Q: An isoleucine stands out among the mostly polar residues of this site on a lead, cadmium, zinc and mercury transporting ATPase from Bacteroidota. The target sequence, possibly a single domain, is: MKHSYKITGMSCNGCRTKVETTLNAISGVEAIVTLEPAVAQITMEKHIPTSQIQEALTKAGNYTIEMENSNDTINETMENPKEKSCCCNNKK

The starting nanobody is: EVQLVESGGGLVQPGRSLTLSCAASGFTIANNRMGWYRQAPGKQRELVAAIGRRWTLYADSVKGRFTISRDNAKNSIYLQMNSLRPEDTALYYCAALDNAIEEEYWGQGTQVTVSS

Predicted structure:
Amino acid sequence: MKHSYKITGMSCNGCRTKVETTLNAISGVEAIVTLEPAVAQITMEKHIPTSQIQEALTKAGNYTIEMENSNDTINETMENPKEKSCCCNNKK
Amino acid sequence: EVQLVESGGGLVQPGRSLTLSCAASGFTIANNRMGWYRQAPGKQRELVAAIGRRWTLYADSVKGRFTISRDNAKNSIYLQMNSLRPEDTALYYCAALDNAIEEEYWGQGTQVTVSS
């Protein structure tokens, strides 16, 4: 079962990596996350509600996930600051 | 140390096929996310194809033409590119995500040019 999700809150590759590894830690989930476009392609063994995925992301940082409909509005911006030195510093 | 080495790029005519290879060293690809990305001059890097343990993903622009595969015995991934078009011209990168240490690795890229 494969779904595409839009991710808000990622501003650099460190954020993307943190989001991807966080999603992959969910049992039965395998995800690939891109930054531009800011989406996650998620494969699930069993359906997992978007709210449960959001809960996991909230623990990792200030990230929002919503199911991507079939539109291609990838430049739907979330008013990210122009600052590029984000990030979701992890222990790495 | 981790290295990803791409090969197989080159100049080909439209409609022809090309196979890219990415050999990994310094980590085992079997349980990790691998992918191919490309970047054309003046454009942003975009995902072309990705492969995990149970699934593959393709960009819409390459569906039905490109196939990603994995050979765990050779610790390598491949991208079979069929029906190549001039718009596929780009520098193609292999990428890996090691979930255990939260590290992402990139190769140096291999150039694919599709032109008559």
């Amino acid at each position: 079962m494969k779904h595409s999700y839009k991710i808000t809150g990622m501003s650099c590759n460190g954020c993307r990596t943190k989001v991807e590894t966080t999603l992959n830690a969910i049992s039965g989930v395998e995800a690939i996350v891109t930054l531009e476009p800011a989406v996650a392609q998620i494969t699930m063994e069993k359906h997992i509600p978007t709210s449960q995925i959001q809960e996991a992301l909230t623990k990792a940082g200030n990230y929002t996930i919503e199911m991507e409909n079939s539109n291609d509005t990838i430049n739907e911006t979330m008013e990210n600051p122009k600052e590029k030195s984000c990030c979701c510093n992890n222990k790495k | 140390e981790v290295q990803l080495v791409e090969s197989g790029g080159g100049l080909v005519q439209p409609g022809r096929s090309l196979t890219l290879s990415c050999a990994a060293s310094g980590f085992t690809i079997a349980n990790n996310r691998m992918g191919w990305y490309r970047q054309a001059p003046g454009k942003q890097r975009e995902l072309v194809a990705a492969i995990g343990r149970r699934w593959t993903l393709y960009a819409d622009s390459v569906k039905g033409r490109f196939t990603i595969s994995r050979d765990n015995a050779k610790n390598s991934i491949y991208l079979q590119m069929n029906s190549l078009r001039p718009e596929d011209t780009a520098l193609y990168y292999c990428a890996a995500l090691d979930n255990a240490i939260e590290e992402e690795y990139w190769g140096q890229g291999t150039q694919v040019t599709v032109s008559s």

How are its mutants judged?

A: Each is made from the running best and compared with it. Structures and changes in binding alike are computed, not measured. Numbering is sequential along each chain and follows no antibody scheme.

Q: Is the nanobody with Arg54→Ala in CDR2 and Glu104→Phe in CDR3 going to bind worse?

A: Yes, it is predicted to. Neither it nor the start has a reliably modelled position on the target, so contacts cannot say why.

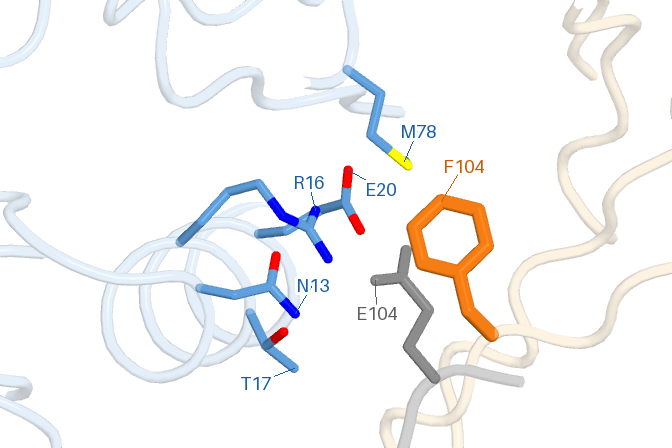
Glu104→Phe is shown with the old side chain gray, the new one orange, and target residues including Asn13, Arg16 and Thr17 blue. Dashes in these pictures mark polar contacts in a single prediction; a bond that most other predictions lack is treated as absent in the text.

Q: Is binding lost with Arg33→Gln in CDR1?

A: Yes, predicted binding declines. A positive charge goes, but the placement remains too uncertain to interpret.

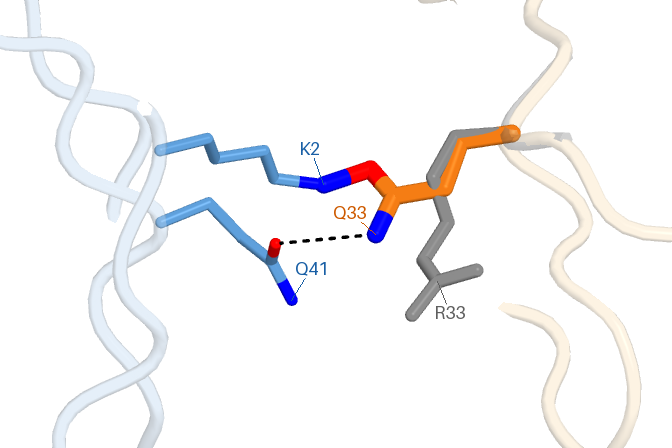
Arg33→Gln appears with target Lys2 and Gln41, the old binder overlaid on the new pose.

Q: Consider Glu102→Ile with Glu103→Phe in CDR3. Does the pair raise, lower or preserve binding?

A: It lowers predicted binding. Two acids become hydrophobic, again with no dependable structure to explain the result.

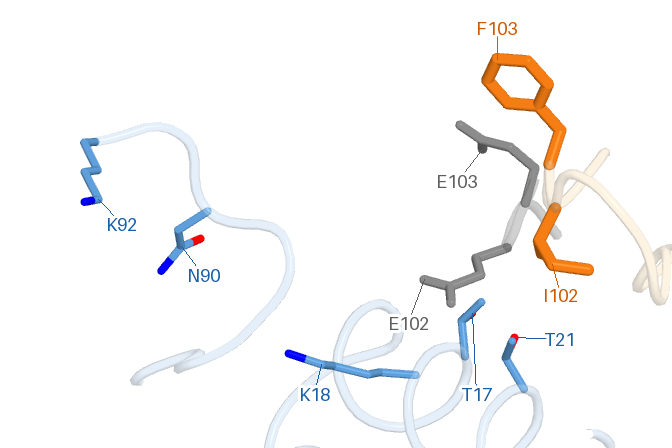
Glu102→Ile and Glu103→Phe appear with target Thr17, Lys18 and Thr21.

Q: If the running best acquires Trp55→Leu in CDR2, which way does binding move?

A: Upward, the prediction says, and this becomes the running best. The nanobody now has a credible placement, with Leu55 against target Lys2, Glu30, Ala31, Ile32 and Thr43. Leucine may fit this patch of strands better than a bulky ring.

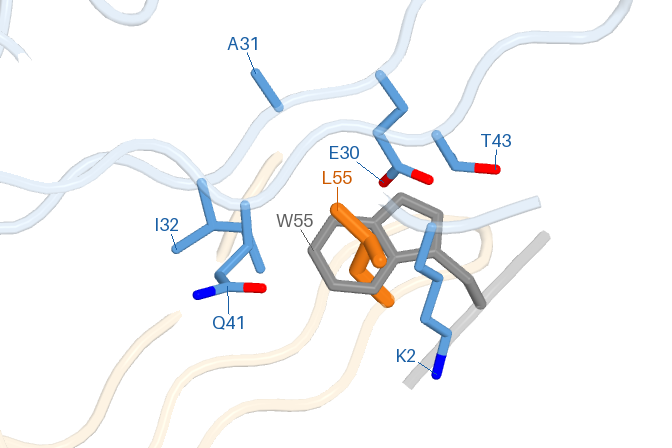
Trp55→Leu appears with target Lys2, Glu30, Ala31, Ile32 and Thr43.

Q: Will the CDR3 mutant Asn99→Tyr bind worse?

A: No, it is predicted to bind better, and it is kept. Asparagine touches and hydrogen-bonds only to target Asn24. Tyrosine retains that bond, adds one to Glu20 and lies along Glu20, Thr21 and Asn24 of the target helix. That reach plausibly helps, though contacts elsewhere also change.

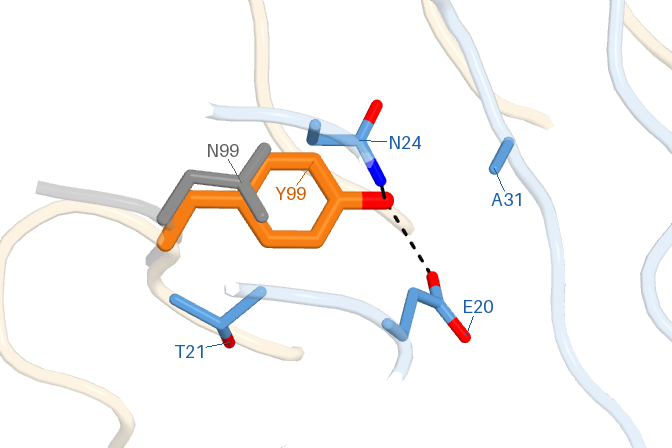
Asn99→Tyr appears with target Glu20, Thr21 and Asn24.

Q: Is binding lost with Tyr99→Val and Glu102→Pro?

A: Yes, predicted binding falls steeply, and the mutant cannot be placed reliably. It gives up the tyrosine and the acid that pairs with target Lys18, and proline may distort the loop, but these effects cannot be separated.

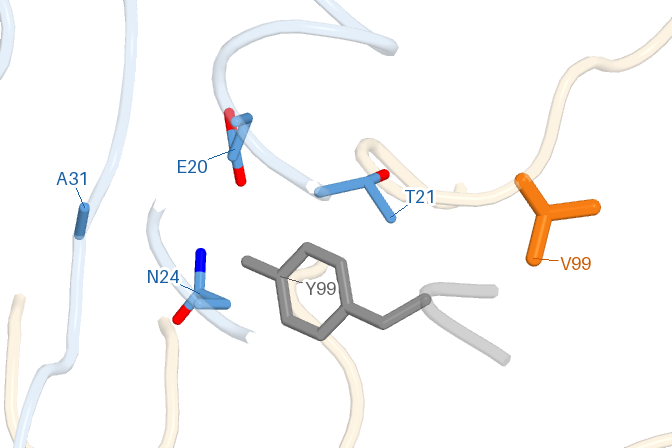
Tyr99→Val appears with target Glu20, Thr21 and Asn24, the mutant overlaid on the earlier pose.

Q: Take Arg33→Ser with Glu104→Asp. Is binding raised, lowered or preserved?

A: Greatly lowered in the model, and the nanobody shifts. Its Arg33 forms a salt bridge with target Glu20 and bonds to the target backbone at Val33, whereas serine only hydrogen-bonds to that glutamate. Binder Glu104 reaches target Asn13, Arg16 and Thr17, while aspartate holds nothing steadily. Both replacements may be too short.

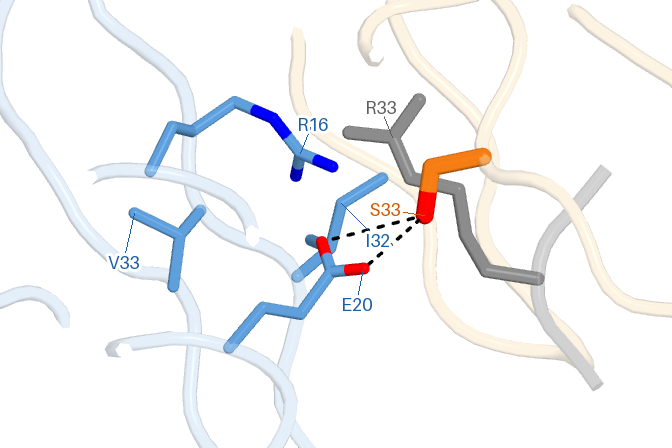
Arg33→Ser appears with target Arg16, Glu20 and Val33.

Q: Suppose the running best gains Gly52→Asn in CDR2 and Leu97→Phe in CDR3. Where does binding go?

A: Downward, by prediction. Asn52 adds a hydrogen bond to the target backbone at Ala31. Phe97 keeps leucine's contact with target Thr17 but loses Glu20, and binder Tyr99 loses its bond to target Asn24. The ring may sit poorly against the helix, though neither mutation is tested alone.

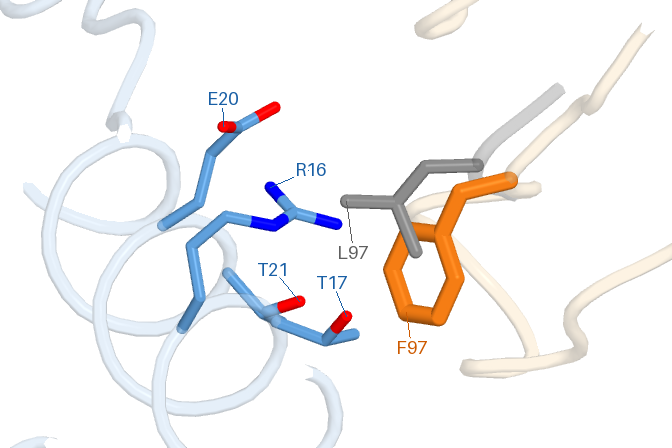
Leu97→Phe appears with target Thr17, Glu20 and Thr21.

Q: Is the mutant with Arg54→Gln and Leu55→Phe going to bind worse?

A: Yes, far worse in the prediction. Gln54 hydrogen-bonds to target Glu45 but removes a positive charge beside acidic residues. Phe55 lacks leucine's contacts with target Lys2 and Ala31, and binder Tyr99 lets go of target Glu20. Either mutation could be responsible.

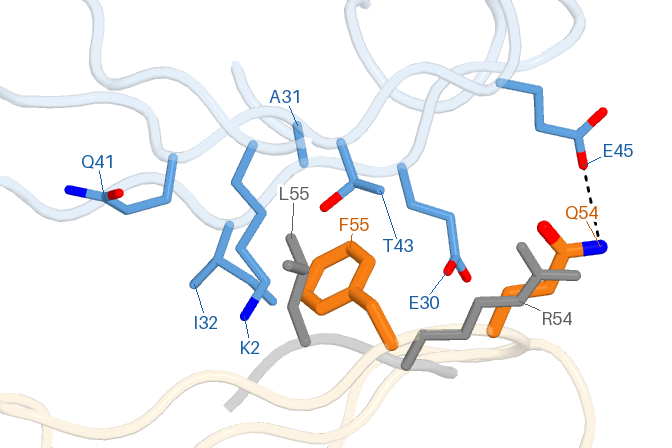
Leu55→Phe and Arg54→Gln appear with target Lys2, Glu30, Ile32 and Glu45.

Q: Do Tyr99→Leu and Glu102→Ser cost any binding?

A: No, predicted binding is about the same, and the running best stays. Leu99 keeps target Thr21 and Asn24 but loses Glu20. Ser102 trades the salt bridge with target Lys18 for hydrogen bonds to Thr21 and the Thr17 backbone, so gains may offset losses.

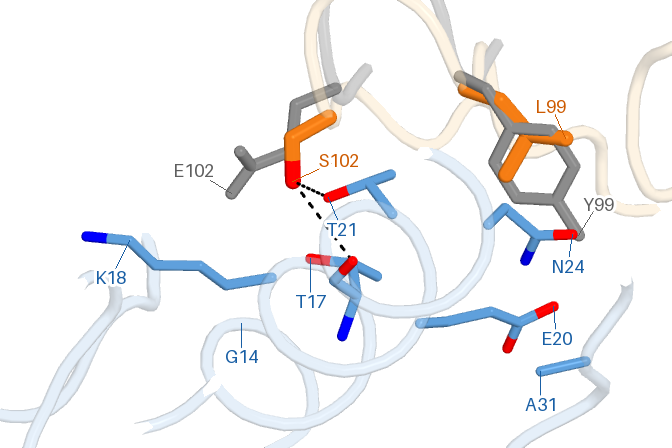
Tyr99→Leu and Glu102→Ser appear with target Thr17, Lys18, Thr21 and Asn24.

Q: Consider Gly52→Asn with Glu103→Thr. Does that raise, lower or preserve binding?

A: It raises predicted binding, and both mutations carry forward. Glycine only grazes target Glu30 and Ile32, while asparagine rests on both and bonds to the Ala31 backbone between them. Binder Arg53 also gains a salt bridge with target Glu30. Position 103 has no lasting contact either way, but may still contribute.

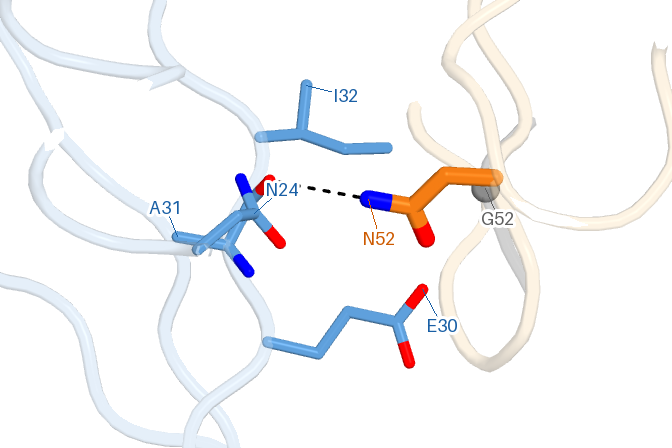
Gly52→Asn appears with target Glu30, Ala31 and Ile32.

Q: With Arg33→Gln and, in CDR2, Ala50→Trp, which way would binding move?

A: Far downward, the model suggests, with no trustworthy placement. Arginine's pairing with target Glu20 is removed, and tryptophan may not fit where alanine meets target Ile32.

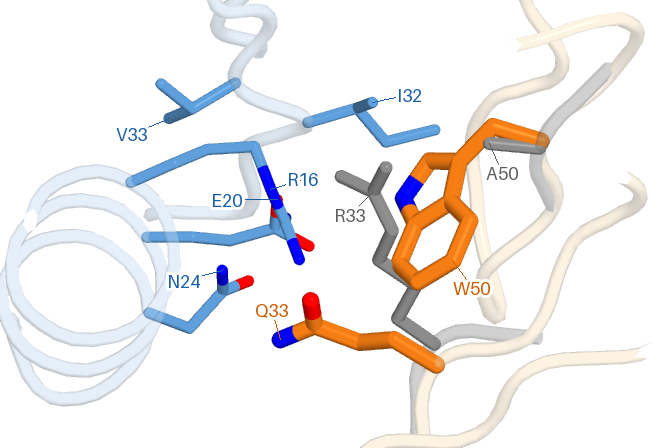
Arg33→Gln and Ala50→Trp appear with target Glu20 and Ile32, the mutant overlaid on the earlier pose.

Q: Will the CDR2 mutant Leu57→Gly bind worse?

A: Yes, it is expected to bind far worse. Leucine covers target Ile32, Thr34 and Gln41, while glycine scarcely brushes the first two. Binder Arg33, Arg53 and Leu97 also lose contacts, and framework Tyr37 picks up target Asn13 and Arg16. A side chain here probably helps seat the nanobody.

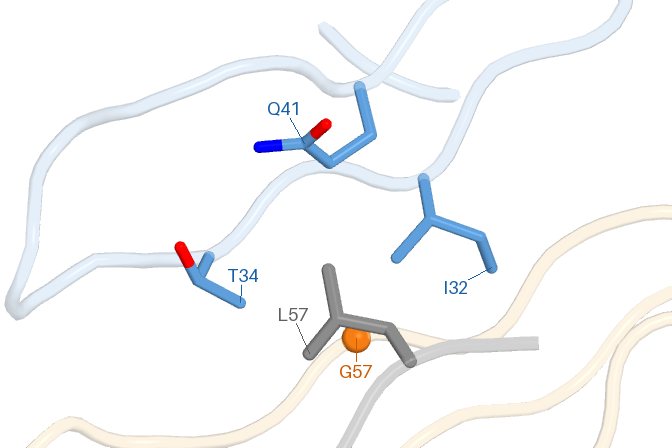
Leu57→Gly appears with target Ile32, Thr34 and Gln41.

Q: Is binding lost with Arg33→Lys and Leu97→Asp?

A: Yes, computed binding declines. Lysine keeps the salt bridge with target Glu20 but misses the Val33 backbone. Asp97 pairs with target Arg16, yet gives up leucine's packing and puts a negative charge beside target Glu20. Either change could outweigh the new pairing.

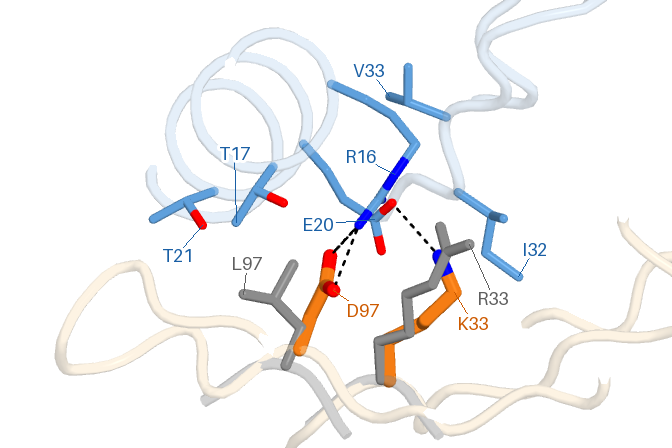
Arg33→Lys and Leu97→Asp appear with target Arg16, Glu20 and Val33.

Q: Take Asn52→Leu. Does binding rise, fall or hold?

A: It falls in the model. Leucine still touches target Glu30 and Ile32, but its side chain cannot hydrogen-bond to the Ala31 backbone, and binder Arg53 loses its backbone bond to target Glu30. The polar amide seems to matter beyond filling space.

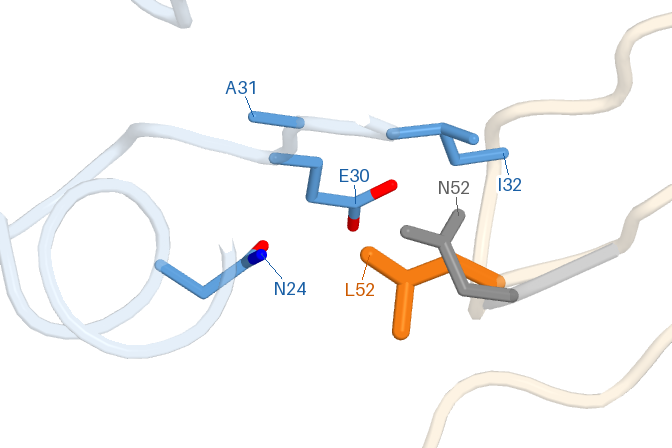
Asn52→Leu appears with target Glu30, Ala31 and Ile32.

Q: If the running best acquires Arg33→Trp, where does binding head?

A: Downward, as computed. Tryptophan lies against target Arg16, Glu20 and Ile32 without arginine's salt bridge or backbone bond. Packing apparently cannot replace them.

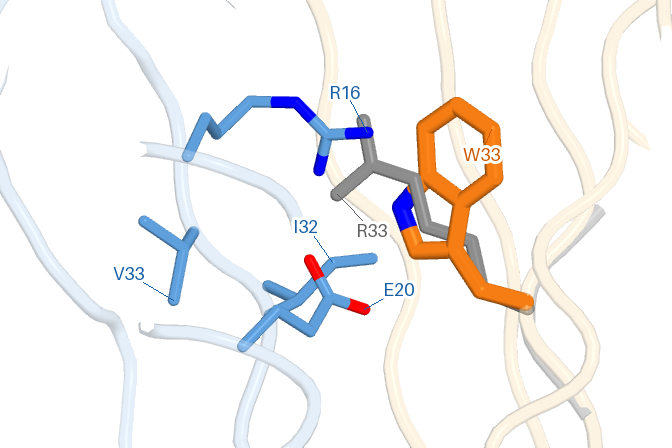
Arg33→Trp appears with target Arg16, Glu20, Ile32 and Val33.

Q: Is the mutant with Leu57→His and Glu102→Asp going to bind worse?

A: No, better by prediction, and both mutations are kept. His57 still covers target Ile32 and Thr34 and now hydrogen-bonds to Gln41. Asp102 exchanges the salt bridge with target Lys18 for a hydrogen bond to Thr17, while binder Tyr99 loses its bond to target Asn24. Either new bond may help.

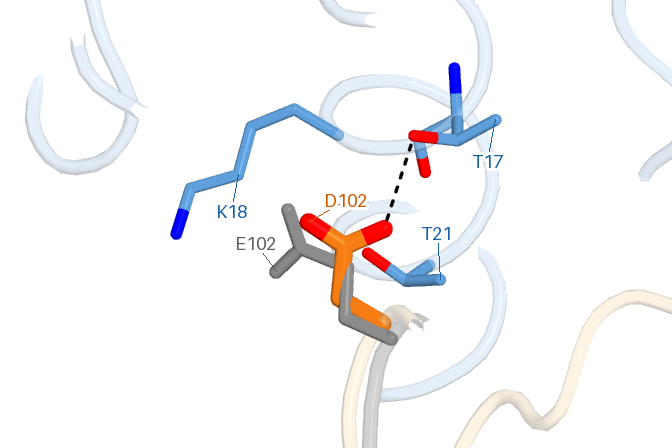
Glu102→Asp appears with target Thr17, Lys18 and Thr21.

Q: Is binding lost with Ala50→Leu?

A: Yes, predicted binding drops sharply. Both side chains touch target Ile32, so the contacts do not explain it. Crowding is plausible, and would also fit the mutant with tryptophan here.

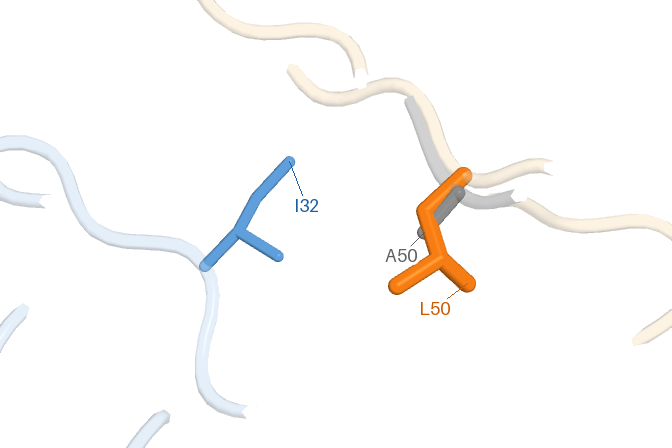
Ala50→Leu appears with target Ile32.

Q: Which design ranks best overall?

A: The one carrying Gly52→Asn, Trp55→Leu, Leu57→His, Asn99→Tyr, Glu102→Asp and Glu103→Thr. It is predicted to bind far better than the start, with a confidently modelled interface. Its sequence is: EVQLVESGGGLVQPGRSLTLSCAASGFTIANNRMGWYRQAPGKQRELVAAINRRLTHYADSVKGRFTISRDNAKNSIYLQMNSLRPEDTALYYCAALDYAIDTEYWGQGTQVTVSS

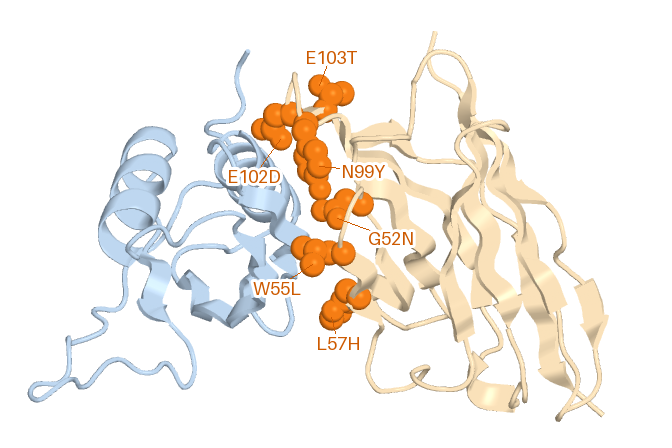
The whole final complex shows the target pale blue, the binder pale orange, and side chains that differ from the start as orange spheres.

Q: What does this target want from a binder?

A: Around target Ile32, the predictions favor a closely fitted CDR2: a small alanine at 50, an asparagine at 52 that bonds to the target backbone, leucine rather than an aromatic ring at 55, and a substantial side chain such as histidine or leucine at 57. Binder Arg53 and Arg54 complement the nearby acidic patch of target Glu30 and Glu45.

Between strand and helix, they favor arginine at binder position 33, which reaches both target Glu20 and the Val33 backbone. Along the helix, they favor leucine at binder position 97, a side chain at 99 large enough to cover target Thr21 and Asn24, a polar residue at 102, and a glutamate at 104 that reaches target Arg16. Several of these preferences rest on paired mutations and are less certain.

The clearest things to avoid in the binder, by these predictions, are bulk at 50, glycine at 57, losing the hydrogen bond at 52, and replacing Arg33.